User: The target is the 2Fe-2S ferredoxin from Alienimonas.

Target sequence: MSESDDLDPKSAKKRDAAAKKAAKLRLTDAAVTVVLCADAKEAGCASASEMKASWKALRNLAKRSEKKGVRIAAVKSACVDVCKFGPLAQVHSARTAATGHGGGAWYGGCDPDTLERILAAHTEGGPEPSECRLDGGALADPDGVIDERARSDEEE

Starting minibinder: SLRRRVARELGLPEYDVEIYPISPYAAFVLAFDKNDKMYLYLAHFRMRKGRVIPLRIIKAHQD

Backbone model:
């Protein structure tokens, strides 16, 4: 018998469902993770058409990368209210880990061609589109790019 | 713990929250609401001078 700490059937079922979803989304085994801020309902930083095109491009790029053996986790996120020239992308990879950018690299103006350049840099190691970096090319700290409300530590 | 902090921020029981680290400063979160519907979030925090700066949680999509 398995000696799981989660003998509650409801809790164990939820944990199993979460684990299966995480595996399908590649949340734990992707070489590159891209979070694209492209929710059309909050399209203040780009048109719905532009956001849709960038998301489609990212999905296609991820498929091509997977055929080459490099797995990409591609996820859309809600608007972070700092992207004035979206779509905005946040990227995590071995490259960001090696340079001490644990919060990832942030890019703006992420049209399909820009996303291709970003992914090539993070999967193949070439130059990135540094003109699109939002964090000054320096860092994993999105504080200057993302809403500062977290600094107040307000309780909900 | 990160799980506890994320659960508190989302207003959910700890056992309804699962954390999947991306890096030392970022994690995906799968969490269940009171109707047992599962949602994806990006949990994001910063380290400055060895301190953990307040957690930021953003809704994410694509399942």
């Amino acid at each position: 018998m398995s000696e799981s700490d989660d003998l509650d059937p409801k809790s164990a079922k939820k944990r199993d469902a979460a684990a299966k979803k995480a595996a399908k989304l590649r949340l734990t085994d992707a070489a590159v993770t891209v979070v694209l801020c492209a929710d059309a309902k909050e399209a203040g930083c780009a048109s719905a058409s532009e956001m849709k095109a960038s998301w489609k491009a990212l999905r296609n790029l991820a498929k091509r990368s997977e055929k080459k053996g490099v797995r990409i986790a591609a996820v859309k996120s809600a608007c972070v209210d700092v992207c004035k020239f979206g779509p905005l992308a946040q990227v995590h990879s071995a490259r960001t880990a090696a340079t001490g950018h644990g919060g990832g690299a942030w890019y703006g103006g992420c049209d399909p061609d820009t996303l291709e350049r970003i992914l090539a840099a993070h999967t193949e190691g070439g130059p990135e589109p540094s003109e699109c970096r939002l964090d000054g090319g320096a860092l994993a700290d999105p504080d200057g790019v993302i809403d500062e409300r977290a600094r107040s530590d307000e309780e909900e | 713990s990160l799980r506890r902090r994320v659960a508190r921020e989302l207003g959910l029981p700890e056992y309804d929250v699962e954390i999947y680290p991306i890096s030392p400063y970022a994690a995906f979160v799968l969490a269940f609401d009171k109707n047992d519907k599962m949602y994806l979030y990006l949990a994001h925090f910063r380290m400055r001078k060895g301190r953990v700066i307040p957690l930021r949680i953003i809704k994410a999509h694509q399942d």

Advisor: Every structure and binding outcome here is a prediction, with no experimental measurement behind it.

User: What does L42S+H61I do to the binder?

Advisor: Predicted affinity is about the same, so the starting design stays. On strand 3, Leu42 rests against the target's Val35, which the smaller serine only grazes. In the terminal loop, Ile61 keeps histidine's backbone hydrogen bond to target Lys76 and adds packing against Asp39, Ser77 and Ala78. The gains and losses may offset each other.

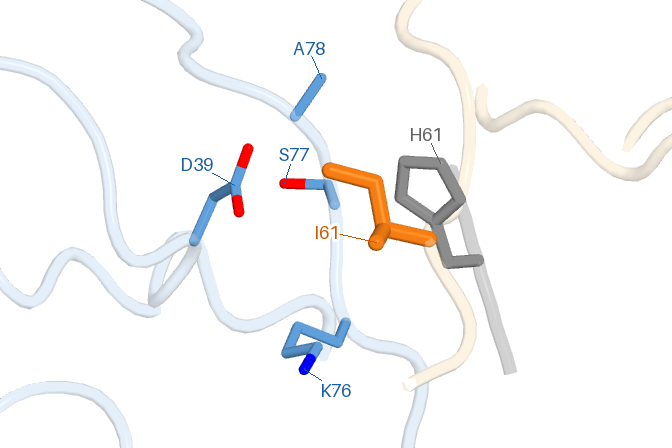
H61I beside target Asp39, Lys76, Ser77 and Ala78, with the old side chain gray, the new one orange and target residues blue. The close-ups each come from a single predicted structure, whose polar contacts are dashed; only those that persist from model to model count as bonds in the text.

User: How about R46K+I57R?

Advisor: This candidate is a comparable predicted binder and is not kept. Arg46 on strand 3 forms salt bridges with the target's Asp141 and Asp143, while lysine, despite its matching charge, finds no lasting partner. On strand 4, Arg57 brushes the target where isoleucine made no steady contact. The pose shifts, and a new salt bridge from binder Lys59 to target Asp39 may compensate.

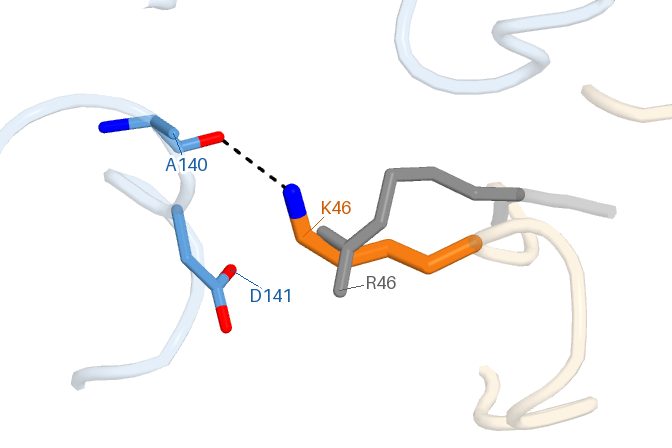
R46K near target Ala140 and Asp141, with the old binder laid onto the new pose.

User: What happens with Y20H+L30T?

Advisor: Predicted affinity is lower. Leu30 on strand 2 lies against the target's Ala18, Lys21, Ala22 and Leu27, a largely nonpolar surface that the shorter, more polar threonine hardly reaches. On strand 1, His20 loses tyrosine's contact with target Thr28. Reduced packing is the likely cause, though either replacement could be responsible.

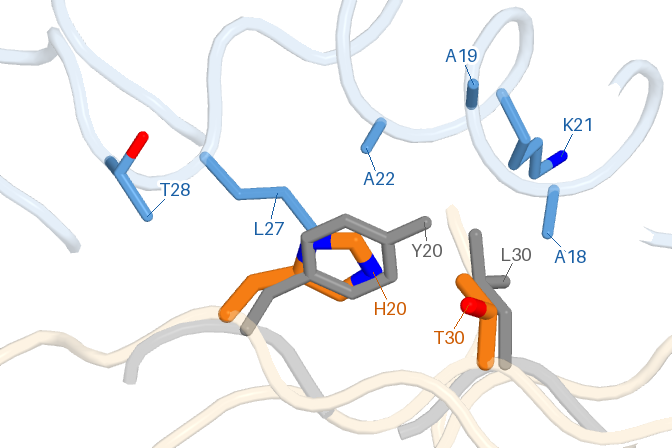
Y20H+L30T with target Ala18, Lys21, Ala22, Leu27 and Thr28.

User: And Y20H+D63Q?

Advisor: It is also a poorer predicted binder than the start. His20 again misses target Thr28, while the binder's last residue goes from no steady contact to skimming target Trp55 and Arg59. Since both candidates share Y20H, the larger tyrosine ring probably matters.

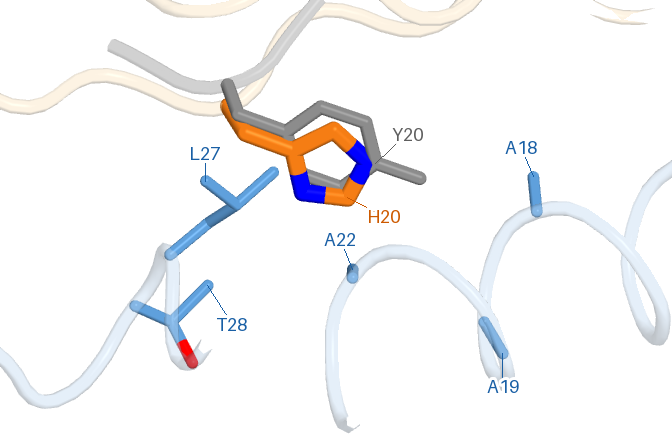
Y20H with target Ala22, Leu27 and Thr28.

User: What does E9R+H61D give?

Advisor: Expected binding is essentially unchanged, and the starting design remains the best design so far. Position 9, on the binder's helix, has no steady target contact with either charge. Asp61 gives up packing against target Lys76 but retains the backbone hydrogen bond, which needs no particular side chain.

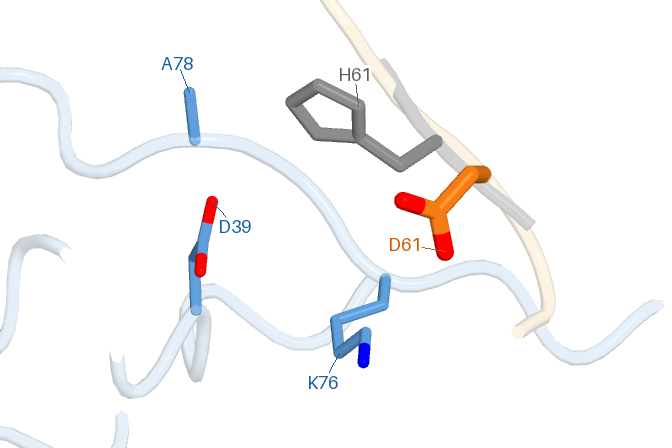
H61D with target Asp39, Lys76 and Ala78.

User: How does Y25N+P54S fare?

Advisor: Predicted affinity stays level, so neither replacement is adopted. Asn25 sits against the target's Gly102 as tyrosine did and adds a backbone hydrogen bond to it, suggesting that this binder loop can do without a large ring. Position 54 on strand 4 makes no lasting contact before or after.

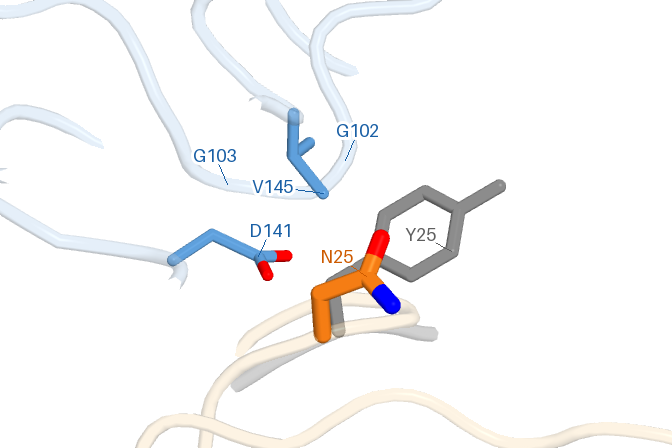
Y25N with target Gly102, Gly103, Asp141 and Val145.

User: What about L30K+F32W?

Advisor: This candidate is expected to be a far weaker binder. In the starting design, Leu30 and Phe32 on strand 2 both cover the target helix around Ala18. No reliable pose emerges for the variant, so its contacts are unknown. Burying a lysine charge or crowding the helix with tryptophan could each be to blame.

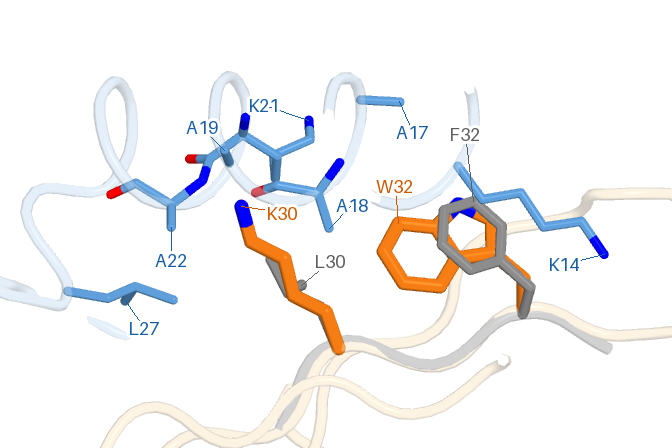
L30K+F32W laid onto the earlier design's pose, near target Lys14, Ala18, Lys21, Ala22 and Leu27.

User: What comes of H44N+F45I?

Advisor: Predicted affinity is higher, and this becomes the best design so far. On strand 3, His44 leans on the target's Trp106, whereas Asn44 hydrogen bonds to target Gln90. The binder's Ser23 and Ala26 also gain contacts with target His92. Position 45 has no steady contact in either form. A compact amide may suit this polar spot on the target's sheet, although the two replacements are not tested separately.

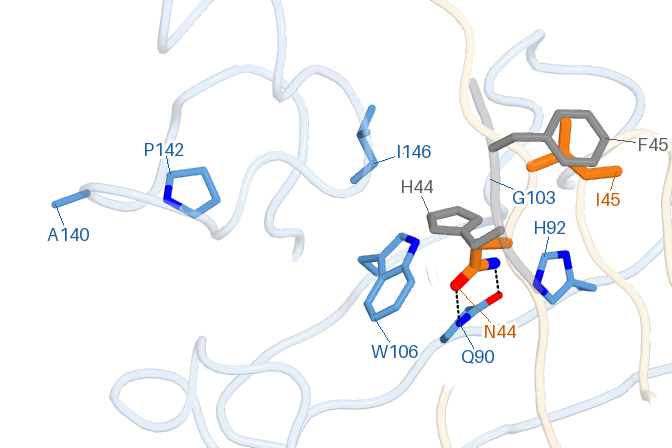
H44N+F45I with target Gln90, His92 and Trp106.

User: From that design, what does Y15F+R48E do?

Advisor: It makes a poorer predicted binder and is dropped. Arg48 on strand 3 pairs with the target's Asp147 and Asp153, and glutamate loses both salt bridges. Binder loop position 15 just grazes target Ser11 with either ring, so putting a negative charge near those aspartates is the likelier cause.

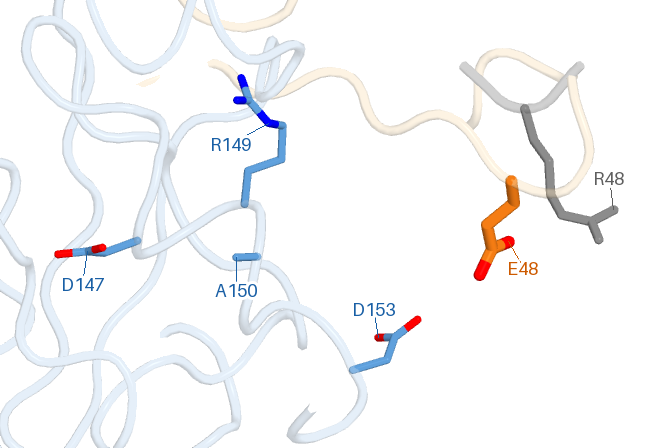
R48E with target Asp147, Arg149, Ala150 and Asp153.

User: And I22T+H61Y?

Advisor: Predicted affinity is much lower. Ile22 on strand 1 fits against the target's Thr33 and His92, but threonine reaches only His92. Salt bridges from binder Arg48 and Arg56 also disappear. Tyr61 preserves histidine's contacts with target Lys76, so suspicion falls mainly on the loss of nonpolar bulk at position 22.

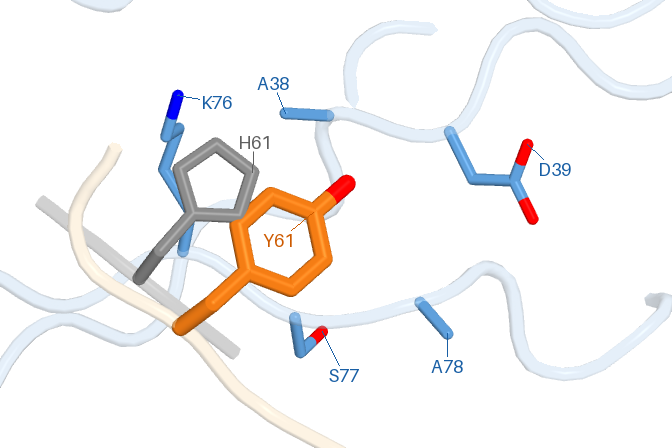
H61Y with target Asp39, Lys76, Ser77 and Ala78.

User: How does L42Y+I58T compare?

Advisor: It is expected to bind about as well as the best design so far, which stays. Tyr42 maintains leucine's contact with target Val35 and adds hydrogen bonds to Gln90 and His92. On strand 4, however, Thr58 loses isoleucine's packing against target Ala78 and Val80, and the pose shifts. These effects may cancel.

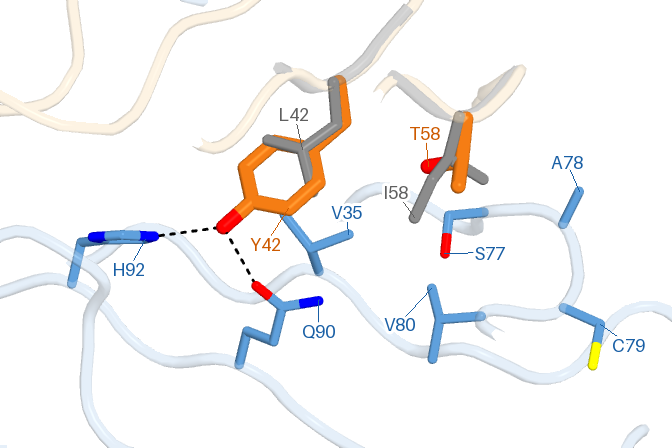
L42Y+I58T with target Val35, Ala78, Val80, Gln90 and His92.

User: What is the result of N44R+R51Y?

Advisor: A weaker binder is expected. Arg44 trades the hydrogen bond to target Gln90 for packing against Trp106, and the binder's Ser23 and Ala26 lose their contacts with target His92. Position 51 on strand 4 has no steady partner either way, which points toward the long arginine at 44 as the problem.

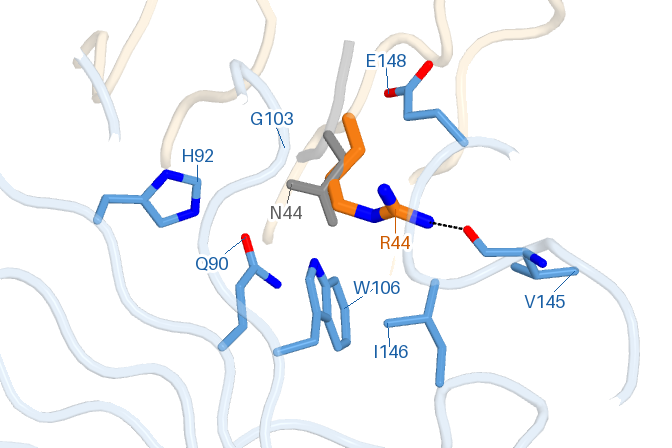
N44R with target Gln90, His92, Gly103 and Trp106.

User: What about E18N+Q62E?

Advisor: There is little change in predicted affinity, and the candidate is set aside. Asn18 on strand 1 still touches the target's Ala18 but lacks glutamate's salt bridge to Arg15. In the terminal loop, Glu62 stays against target Leu25 while losing glutamine's hydrogen bonds to the target backbone. The contacts do not clearly explain why these losses are tolerated.

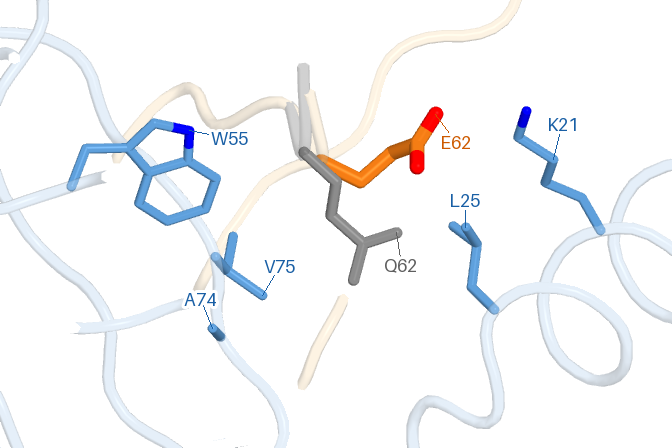
Q62E with target Leu25, Ala74 and Val75.

User: How does L42Y+H61R turn out?

Advisor: It is a similar predicted binder, so nothing is carried forward. Tyr42 again adds hydrogen bonds to the target's Gln90 and His92, while binder Ser23 loses its own to His92, perhaps limiting the net gain. Arg61 holds the backbone bond to target Lys76 but brings a positive charge close to that lysine.

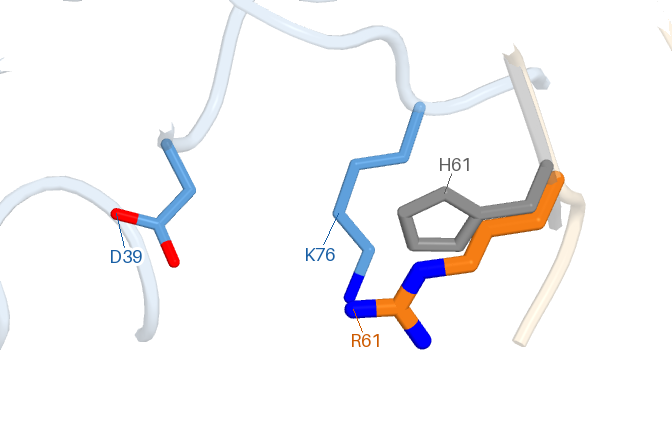
H61R with target Asp39 and Lys76.

User: And F28E+L42Y?

Advisor: This is a far poorer predicted binder. Phe28 on strand 2 nestles among the target's Leu27, Thr33, Val35 and Val75; glutamate retains only Leu27, and the pose shifts. Tyr42 makes the same hydrogen bonds as in the candidates that tolerate it, so the damage probably comes from swapping a ring for a charge in a hydrophobic patch.

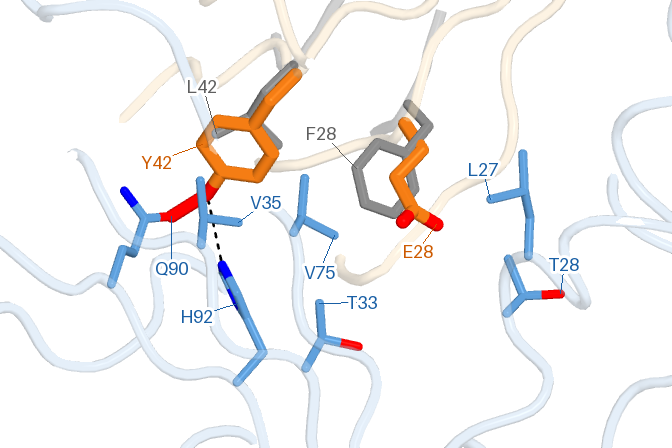
F28E+L42Y with target Leu27, Thr33, Val35, Val75, Gln90 and His92.

User: What does N44R+R51M do?

Advisor: Predicted affinity is lower. Arg44 once more lies against target Trp106 without bonding to Gln90, and binder Ser23 and Ala26 again let go of target His92. Met51 makes no lasting contact. The same outcome with different residues at 51 strengthens the case against Arg44, though both candidates also remove Arg51.

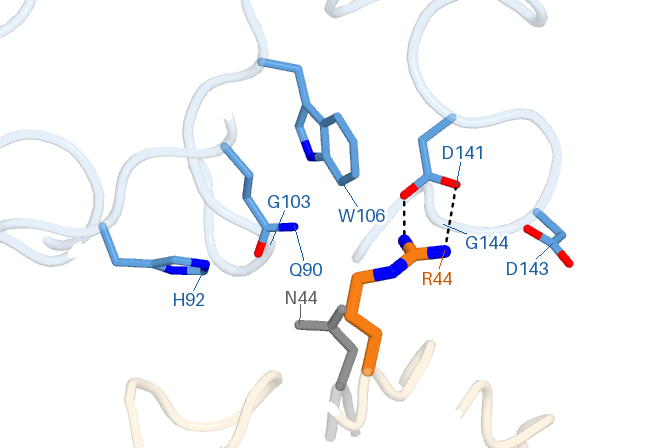
N44R with target Gln90, His92, Trp106 and Asp141.

User: How about Y25H+Q62I?

Advisor: It is expected to be a stronger binder and becomes the best design so far. His25 keeps tyrosine's contact with target Gly102 but not Gly103. Ile62 gives up glutamine's hydrogen bonds to the backbone of target Leu25 and Ala74, and rests against Lys21. As the pose shifts, binder Ile22, Asn44 and Arg46 gain packing against target Thr28, Ala140 and Ile146, respectively. The benefit may come from this overall fit, and neither replacement can be credited alone.

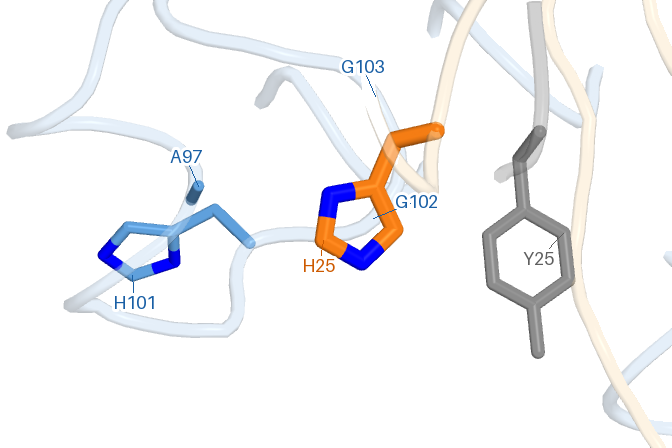
Y25H with target Ala97, His101, Gly102 and Gly103.

User: From there, what does E18N+R56I give?

Advisor: Predicted affinity is lower, so it is not kept. Arg56 on strand 4 hydrogen bonds to the backbone of the target's Val80, Leu139 and Ala140 and lies against Pro142. Isoleucine, with no side-chain donors, merely grazes Val80, and the pose shifts. Asn18 again loses the salt bridge to target Arg15. Because an earlier candidate tolerates that loss, R56I seems the likelier cause.

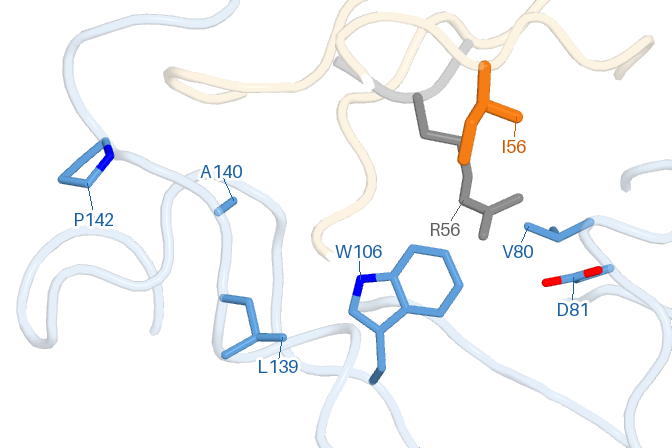
R56I with target Val80, Leu139, Ala140 and Pro142.

User: Which design is best overall?

Advisor: The one carrying H44N+F45I+Y25H+Q62I. It is a far better predicted binder than the start, with a confidently modelled interface.

Its sequence: SLRRRVARELGLPEYDVEIYPISPHAAFVLAFDKNDKMYLYLANIRMRKGRVIPLRIIKAHID

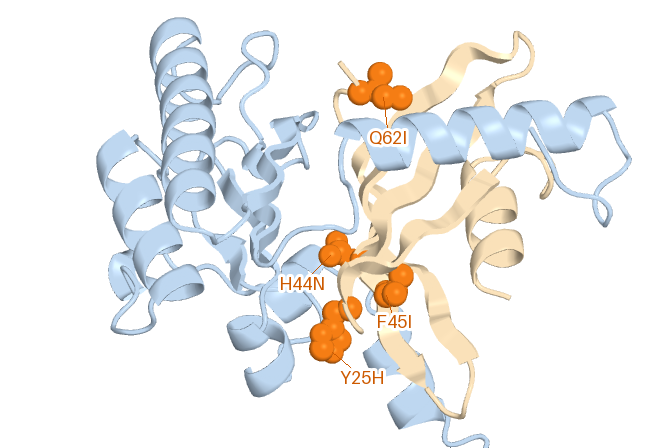
The whole final complex, with the target pale blue, the binder pale orange and side chains that differ from the start as orange spheres.

User: What does this target want from a binder?

Advisor: The predictions favor a sheet with a hydrophobic center and well-placed polar groups around it. Since the replacements come in pairs, each position's role is an inference. The center appears to need an aromatic Phe28 for the patch around target Leu27 and Val75, an aliphatic Ile22 against target Thr33 and His92, and the bulk of Tyr20, Leu30 and Phe32 along the target's alanine-rich helix.

Around that center, the predictions favor a small amide at binder position 44 to bond with target Gln90, and arginine at 56 to reach the target's backbone. Ile45 accompanies Asn44 without a steady contact of its own, and His25 and Ile62 are favored as a pair. Binder position 61 bonds through its backbone and accepts several side chains, while 42 tolerates serine or tyrosine.

The changes to avoid are those that accompany lower predicted affinity: charge at binder positions 28 or 30, threonine at 22 or 30, histidine at 20, arginine at 44, glutamate at 48 and isoleucine at 56. The largest predicted losses all involve putting a polar or charged side chain into the hydrophobic center.